# Reading a nanobody interface on a thioredoxin-like protein

The starting design is a 121-residue nanobody aimed at a thioredoxin-like fold domain-containing protein from Geomicrobium. All structures and binding outcomes here come from prediction, not measurement.

Target sequence: MIAELSEQQFNEYERGYVLVVSPFCYTCQIAERFVYEASKVCGIEGSVYKINLQLTKHVAEKEQIMSVPTLLYKDGEHRERLVTMKSVLNVVHWMSAREEEH

Starting nanobody: QVQLVESGGGSVQAGGSLRLSCAASGVTSGIRAMGWFRQAPGKQREFVAAIKWKSGRTYYADSVKGRFTITRDNAKNTMYLQMDSLKPEDTAVYYCNADARVTDRETEDYWGQGTQVTVSS

This is the structural model for those sequences.
């Protein structure tokens, strides 16, 4: 289960992954499962969180989040995102690439 | 059209070994990663192992680490899973999975038909 951040906690979170979800979003439930499993595969469970778009609207505006689910990687001011999460392996490939670069 | 064909499944006594193969055909724009998943009766499909195609870097579920080895042959577009020290809890249908490019920017997710592995005590 992926832990949820408040808006303040998101702003203080310097480096890692944030899955942006919304309530009543079926594809977000599927994506959360993929992201959770991929984080275990990559050994980075402690670097993965989620935010509820309905409770973090300033984050959505600042980060220019256009859709849910969105997997956001942040490293200081650096941002990368994955908007299509098709499988556990798809997310493993994406996360592992970020881990290898940093 | 990418197709994945698994082979090498079967029955073995606990402590034994099996080697699975998955051949990918119809790959036109390259493979990014391949992996093995398994599903036991009444359980959800679970991750077993993965390999990044270009680098060869591997990942394993904790339950198989040290017992299973994933490898690939780039020339044959084939992935292997060497399964040693097999336990009854390894009994499952094993599925080949691939993340393969359809364009230089876009990939698709492909699955094989599955191959049965049965480990008896």
């Amino acid at each position: 289960m992926i832990a949820e951040l408040s808006e303040q906690q998101f702003n203080e979170y310097e480096r890692g992954y944030v899955l942006v979800v919304s309530p009543f979003c079926y594809t977000c439930q599927i994506a959360e499962r993929f992201v959770y499993e991929a984080s275990k595969v990559c050994g980075i469970e402690g670097s993965v969180y989620k935010i509820n778009l309905q409770l973090t609207k300033h984050v959505a505006e600042k980060e220019q989040i256009m859709s849910v689910p969105t997997l956001l990687y942040k490293d200081g001011e650096h941002r990368e995102r994955l908007v299509t999460m098709k499988s556990v392996l798809n997310v493993v490939h994406w996360m592992s690439a970020r881990e290898e670069e940093h | 059209q990418v197709q994945l064909v698994e082979s090498g499944g079967g029955s073995v006594q606990a402590g034994g070994s099996l080697r699975l193969s998955c051949a990918a055909s119809g790959v036109t724009s390259g493979i990014r990663a391949m992996g093995w998943f398994r599903q036991a009766p009444g359980k959800q499909r679970e991750f077993v192992a993965a390999i990044k195609w270009k680098s060869g870097r591997t990942y394993y579920a904790d339950s198989v680490k040290g017992r299973f080895t994933i490898t690939r042959d780039n020339a044959k577009n084939t992935m292997y899973l060497q399964m040693d020290s097999l336990k009854p809890e390894d009994t499952a249908v094993y599925y080949c999975n691939a993340d393969a490019r359809v364009t230089d920017r876009e990939t698709e997710d492909y699955w094989g038909q599955g191959t049965q592995v049965t480990v008896s005590s």

Residues are numbered sequentially along each chain, without an antibody numbering scheme. The nanobody sits mainly on a helical surface. Its CDR1 residues Arg32 and Ala33 rest against target His93 and Leu89, while framework Phe37 and Phe47 meet target Val88 and Val41. In CDR2, Tyr59 covers target Val41 and Cys42, Lys52 hydrogen-bonds to target Ser96, and both Lys52 and Arg57 form salt bridges with target Glu100.

In CDR3, Asn97 and Asp99 lie against target Leu89. Thr107, Glu108 and Asp109 make polar contacts with a target loop carrying Lys86 and Ser87.

Every mutant is made from, and compared with, the best design so far, called the current lead. All mutations are in the nanobody.

## CDR1 and CDR3

Problem: With Arg32 to Asn in CDR1, is the nanobody predicted to become less sticky toward the target?

Solution: No, it is predicted to become stickier, and this mutant becomes the current lead. Both side chains rest against target His93, so the contacts alone do not explain the gain. A compact, neutral amide may suit the histidine better than a long, positively charged arginine.

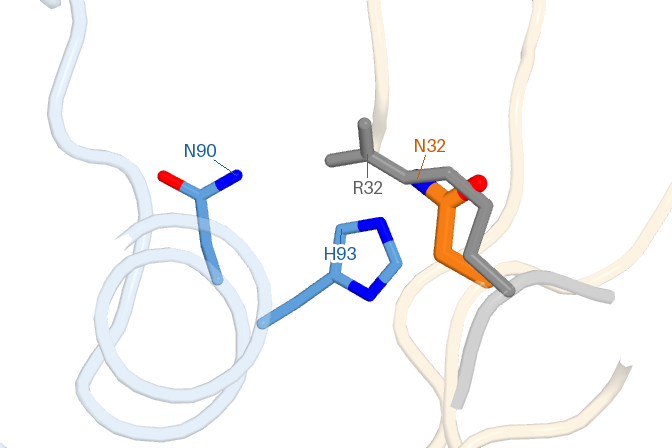
Arg32 to Asn near target Asn90 and His93, with the old side chain gray, the new one orange and target residues blue. In every panel, a dashed line is a polar contact in that particular model; the text goes by what most predictions agree on, which may be fewer bonds.

Problem: If Ala100 to Val and Thr107 to Ile are introduced together in CDR3, does predicted binding go down?

Solution: No, it goes up, and both mutations are carried forward. Nanobody position 100 has no lasting target contact either way, and position 107 only grazes target Lys86 and Asn90, before and after. Nearby, however, Asp99 gains a hydrogen bond to target Asn90, and Asp109 settles against target Lys86. The more hydrophobic pair may help shape the loop, though neither mutation can be credited alone.

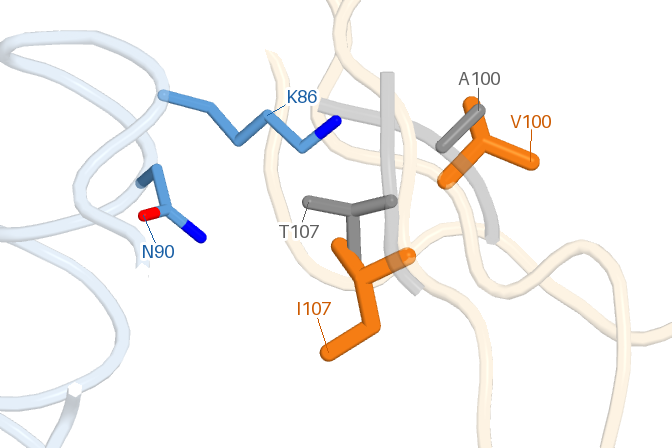
Thr107 to Ile and Ala100 to Val, with target Lys86 and Asn90.

Problem: A nanobody at least as good as the current lead is needed. Is Glu106 to Asp in CDR3 expected to clear that bar?

Solution: Yes, it roughly matches it in the prediction, and the lead keeps Glu106. Neither residue holds a contact with the target, so shortening the side chain while keeping its charge probably changes little at the interface.

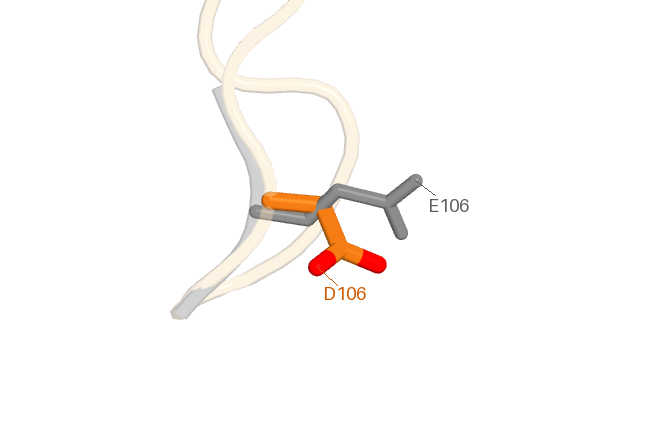
Glu106 to Asp, with no target residue near enough to be drawn.

Problem: Does Asp99 to Thr in CDR3 make the nanobody stickier in the model?

Solution: No, it is modelled as less sticky, so Asp99 stays. Aspartate sits against target Leu89 and Asn90 and hydrogen-bonds to the latter. Threonine merely brushes these two and Ser87. Nanobody Asp109 also loses its packing against Ser87, although Phe37 gains contact with Leu89. The short, branched threonine seems a poor substitute for a carboxylate placed to meet the Asn90 amide.

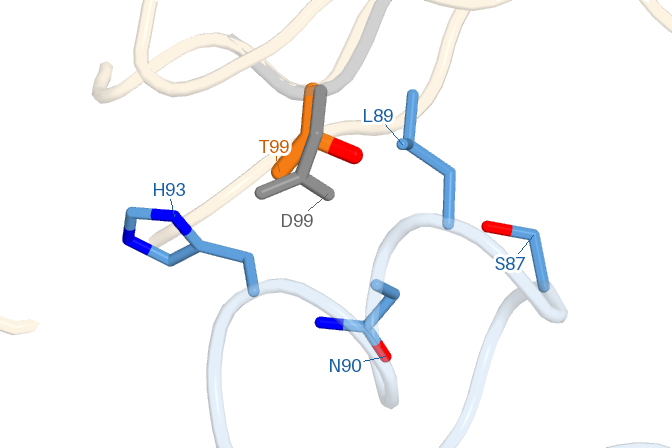
Asp99 to Thr beside target Ser87, Leu89, Asn90 and His93.

## The three loops along the target helix

Problem: Relative to the current lead, is the mutant with Ser55 to Thr in CDR2 and Ile107 to Leu in CDR3 a tighter or a looser predicted binder?

Solution: It is predicted to be much looser, and both mutations are dropped. Position 55 loses its faint touch on target Glu100. Leu107 gains a backbone hydrogen bond to target Lys86, and Arg57 regains its salt bridge to Glu100, but the bond from Asp99 to target Asn90 disappears. That loss may contribute, though the two mutations cannot be separated.

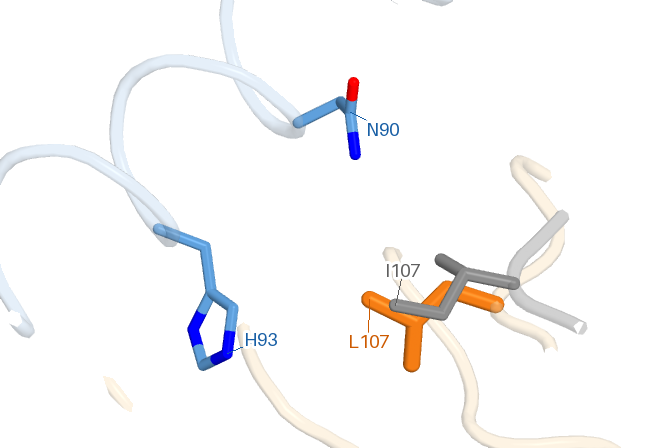
Ile107 to Leu, with target Asn90 and His93.

Problem: With Asn32 to Tyr in CDR1, does the modelled nanobody become less sticky?

Solution: Yes, far less sticky in the model, and Asn32 is kept. Asparagine lies against target His93, whereas the tyrosine mutant cannot be placed on the target with confidence. An aromatic ring can stack on histidine in principle, but this one may be too bulky for the site.

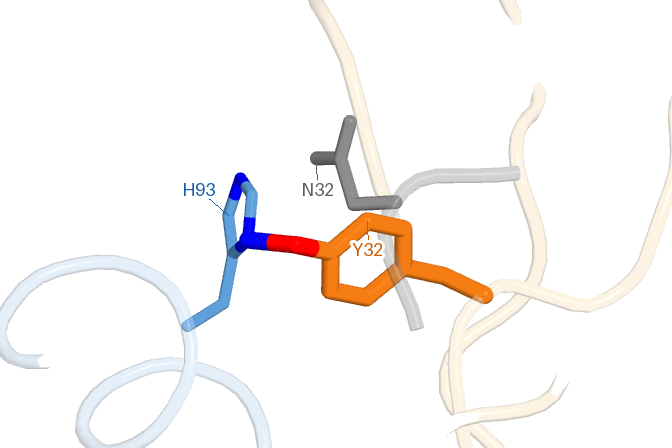
Asn32 to Tyr near target His93.

Problem: If Lys52 to Arg in CDR2 and Ile107 to Gln in CDR3 are introduced, does computed binding go down?

Solution: Yes, it drops, and the lead is unchanged. Arg52 keeps lysine's hydrogen bond to target Ser96 and salt bridge to Glu100, and shifts some packing from Glu100 to target Ala97. Gln107 makes a backbone hydrogen bond to target Lys86. Meanwhile, Asp99 lets go of target Asn90 and Asp109 packs less closely on target Ser87. A disturbed CDR3 is a plausible cause, but either mutation could be responsible.

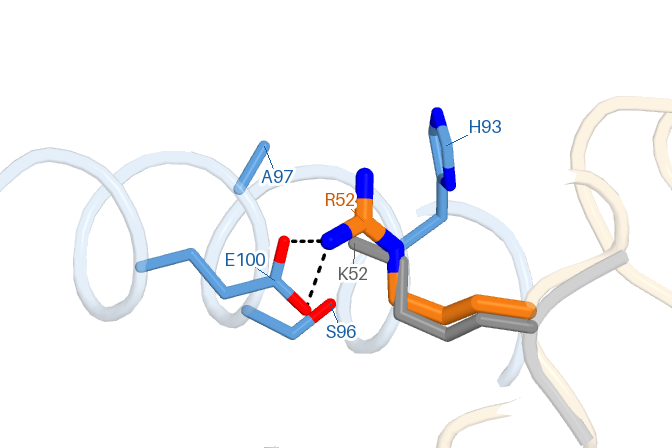
Lys52 to Arg beside target His93, Ser96, Ala97 and Glu100.

Problem: Is Asn97 to Leu in CDR3 expected to bind at least as well as the current lead?

Solution: No, its predicted binding falls short, so Asn97 remains. Both residues contact target Leu89, which might seem to invite a hydrophobic partner. Nanobody Phe37, Phe47 and Arg57 do gain contacts, but Lys52 loses packing on target Ser96 and Asp109 on target Ser87. The leucine may shift how the nanobody sits without improving the overall fit.

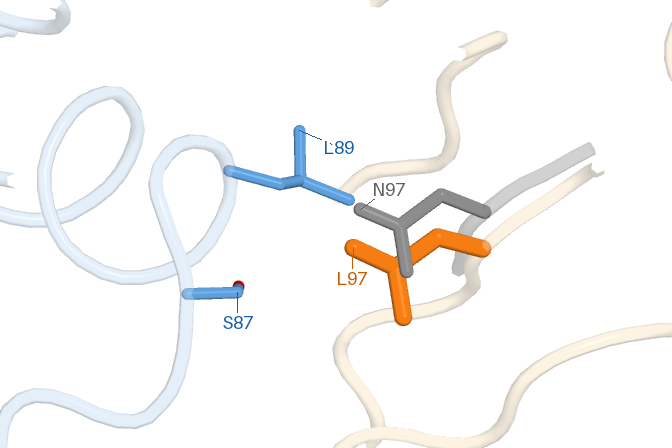
Asn97 to Leu next to target Ser87 and Leu89.

Problem: Is Asn32 to Ser in CDR1 predicted to make the nanobody stickier?

Solution: No, it is predicted to be much less sticky, and it is set aside. The lead's contact with target His93 gives way to a complex with no reliable arrangement. Since arginine, tyrosine and serine all fare worse than asparagine, smaller is not simply better. The site may need the amide's particular size and polarity.

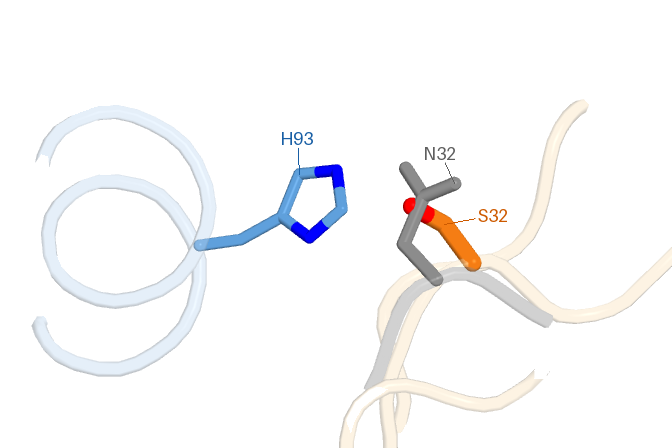
Asn32 to Ser near target His93.

## CDR2 and the surrounding contacts

Problem: Is the mutant with Arg57 to His in CDR2 and Asp109 to Lys in CDR3 a tighter or a looser predicted binder than the current lead?

Solution: It is far looser by prediction, and neither mutation is kept. In the lead, Arg57 only skims target Glu100, while Asp109 lies against target Lys86 and Ser87 and hydrogen-bonds to the serine. The mutant finds no dependable binding position. Putting a positive charge beside Lys86 could cause repulsion, although the histidine may also contribute.

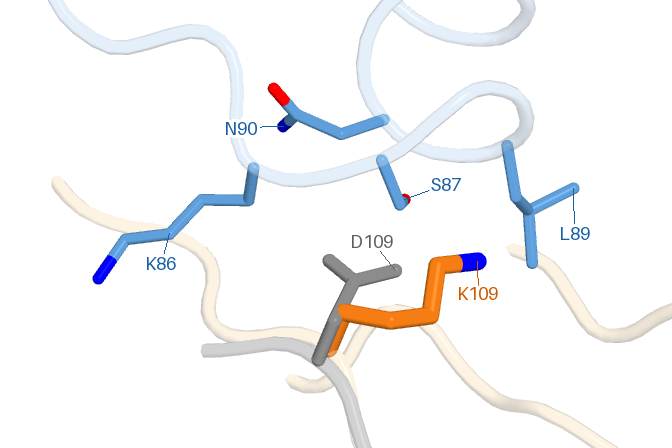
Asp109 to Lys, overlaid on the current lead's pose, with target Lys86, Ser87, Leu89 and Asn90.

Problem: With Arg57 to Tyr in CDR2 and Ile107 to Pro in CDR3, is the nanobody expected to become less sticky?

Solution: Yes, it is expected to be far less sticky, so the lead stands. Tyr57 makes no lasting target contact. Pro107 forms a backbone hydrogen bond to target Lys86 and Tyr59 reaches target Val92, while Asp109 loses packing on target Ser87. These modest changes do not explain so large a drop. The bond from position 107 to Lys86 has now appeared in three poorer double mutants, so it is no assurance of a better design.

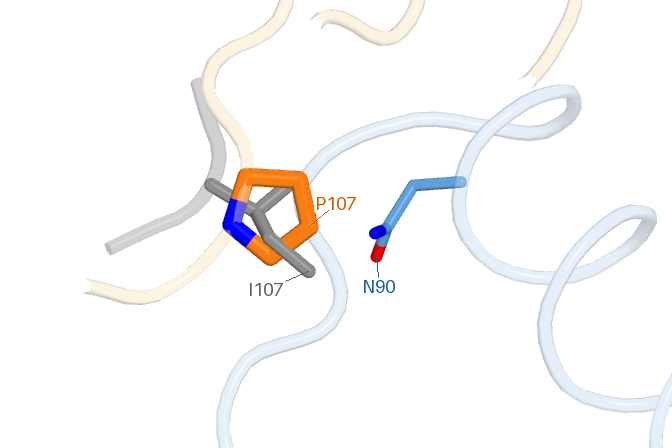
Ile107 to Pro near target Asn90.

Problem: If Tyr59 to Ile is introduced in CDR2, does predicted binding go down?

Solution: Yes, it drops sharply, and Tyr59 is retained. The tyrosine spans target Val41, Cys42 and Ser96, but with isoleucine the model offers no trustworthy placement. Hydrophobicity alone appears insufficient, probably because a short, branched chain cannot cover the same surface as a broad ring.

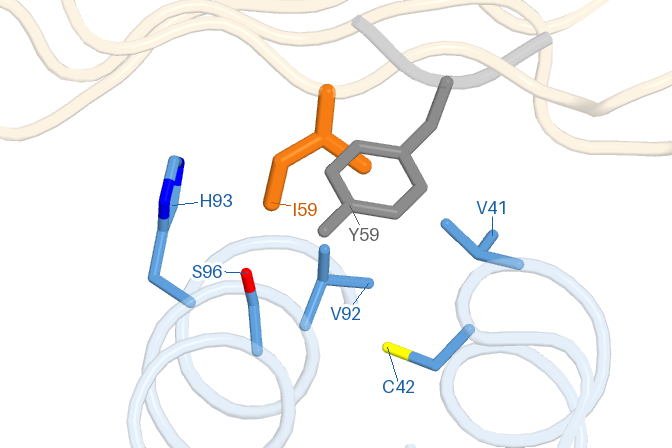
Tyr59 to Ile, with target Val41, Cys42, Val92, His93 and Ser96.

Problem: The bar is again to equal the current lead. Does Lys52 to Ile in CDR2 clear it in the prediction?

Solution: Yes, it is predicted to surpass it, and this mutant becomes the current lead. Isoleucine gives up lysine's salt bridge to target Glu100 and hydrogen bond to Ser96, and instead nestles against target His93 and Ser96. Tyr59 now hydrogen-bonds to Ser96 and packs against target Val92, while Asp109 loses contact with target Lys86. Close nonpolar packing seems to be worth more here than a salt bridge, which competes with water at a protein surface.

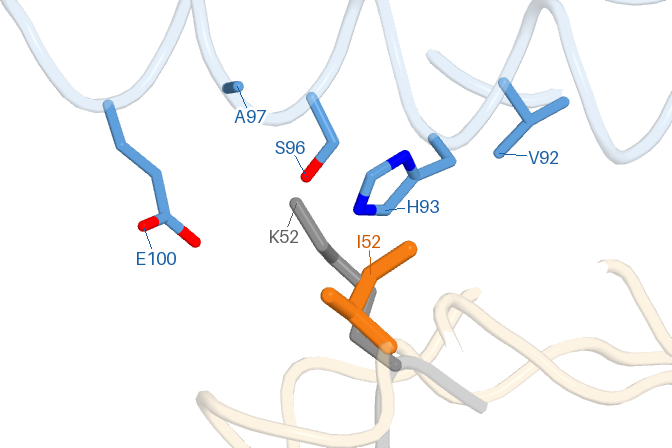
Lys52 to Ile beside target Val92, His93, Ser96, Ala97 and Glu100.

Problem: Do Gly35 to Lys in CDR1 and Ser55 to Arg in CDR2 together make the modelled nanobody stickier?

Solution: No, it is modelled as far less sticky, and both are discarded. In the lead, Gly35 lightly touches target Leu89 and Ser55 lightly touches target Glu100. The mutant has no convincing docked arrangement. Arginine could in principle pair with Glu100, whereas lysine may force bulk and charge against the hydrophobic Leu89, but their effects are not isolated.

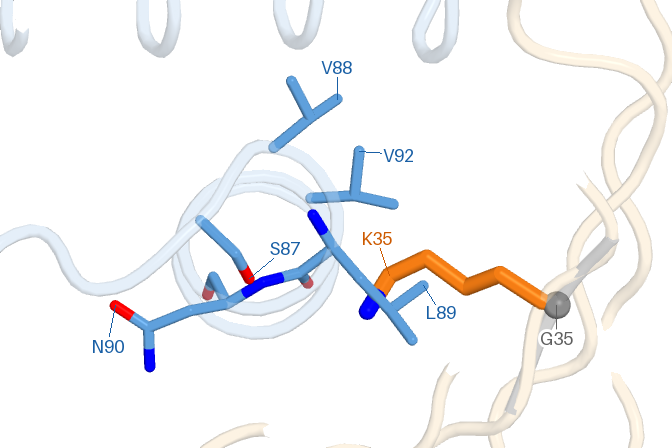
Gly35 to Lys, overlaid on the current lead's pose, with target Ser87, Val88, Leu89, Asn90 and Val92.

Problem: Relative to the current lead, is Tyr59 to Pro in CDR2 predicted to bind more tightly or more loosely?

Solution: More loosely, according to the prediction, so tyrosine stays. Tyr59 contacts target Val41, Cys42, Val92 and Ser96 and hydrogen-bonds to the serine. Proline keeps only Val41. Like isoleucine, it lacks the ring's reach and the hydroxyl, which likely accounts for the loss.

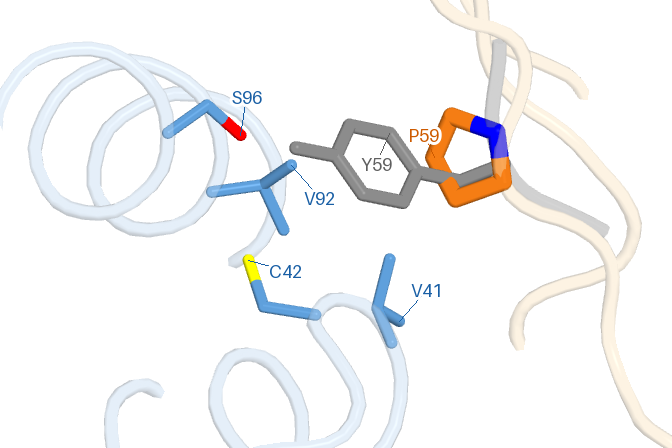
Tyr59 to Pro, with target Val41, Cys42, Val92 and Ser96.

Problem: With Ser55 to Ala in CDR2, does the nanobody become less sticky in the prediction?

Solution: No, it is predicted to be about equally sticky, and the lead keeps Ser55. Both small residues just graze target Glu100, suggesting that the serine hydroxyl adds little.

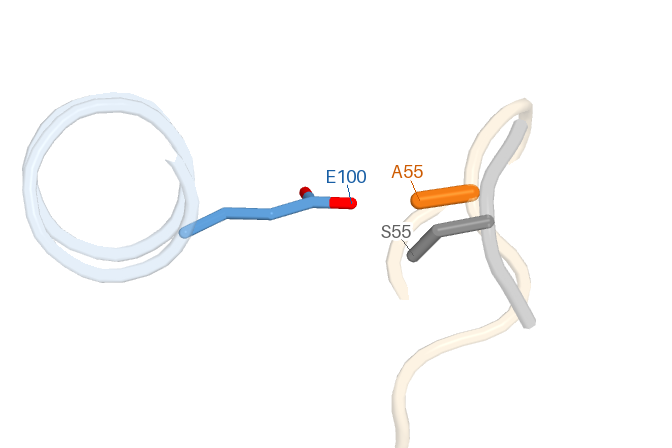
Ser55 to Ala near target Glu100.

## The assembled interface

The best design carries Arg32 to Asn, Lys52 to Ile, Ala100 to Val and Thr107 to Ile. It is predicted to bind far better than the starting nanobody, and its interface is modelled with confidence.

Final nanobody: QVQLVESGGGSVQAGGSLRLSCAASGVTSGINAMGWFRQAPGKQREFVAAIIWKSGRTYYADSVKGRFTITRDNAKNTMYLQMDSLKPEDTAVYYCNADVRVTDREIEDYWGQGTQVTVSS

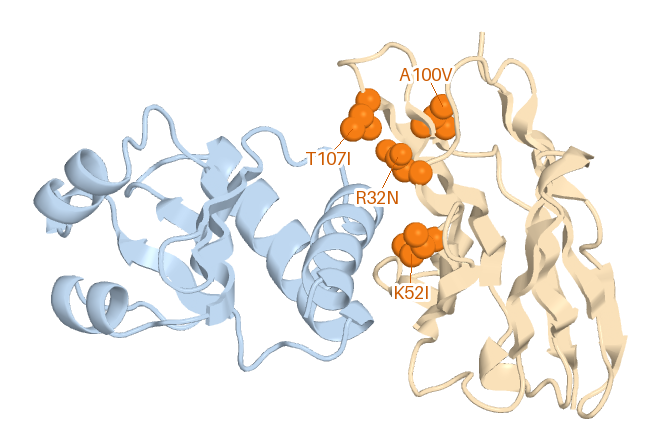
The whole final complex, with the target pale blue, the nanobody pale orange and side chains that differ from the start as orange spheres.

## What this target wants from a binder

The predictions favor close packing along the target helix from Val88 to Ser96 and on the neighboring Val41 and Cys42. In the nanobody, that means the broad ring and hydroxyl of Tyr59, a nonpolar Ile52 against target His93 and Ser96, and the compact amide of Asn32 beside His93. Ala33, Phe37, Phe47 and Asn97 complete the contacts with target Leu89, Val88 and Val41.

At the CDR3 end, the favored design uses acidic side chains: Asp99 for target Asn90, Glu108 for Lys86 and Asp109 for Ser87. Nanobody Val100 and Ile107 are supported only as a pair. Conservative changes at positions 106 (Asp) and 55 (Ala) are tolerated, and a salt bridge to target Glu100 appears dispensable.

The predictions argue against losing the ring at 59, swapping Asn32 for a bulkier or smaller residue, and placing leucine at 97 or threonine at 99. Lysine at 35 or 109 and replacements for Ile107 or Arg57 also look risky, though that evidence comes only from double mutants.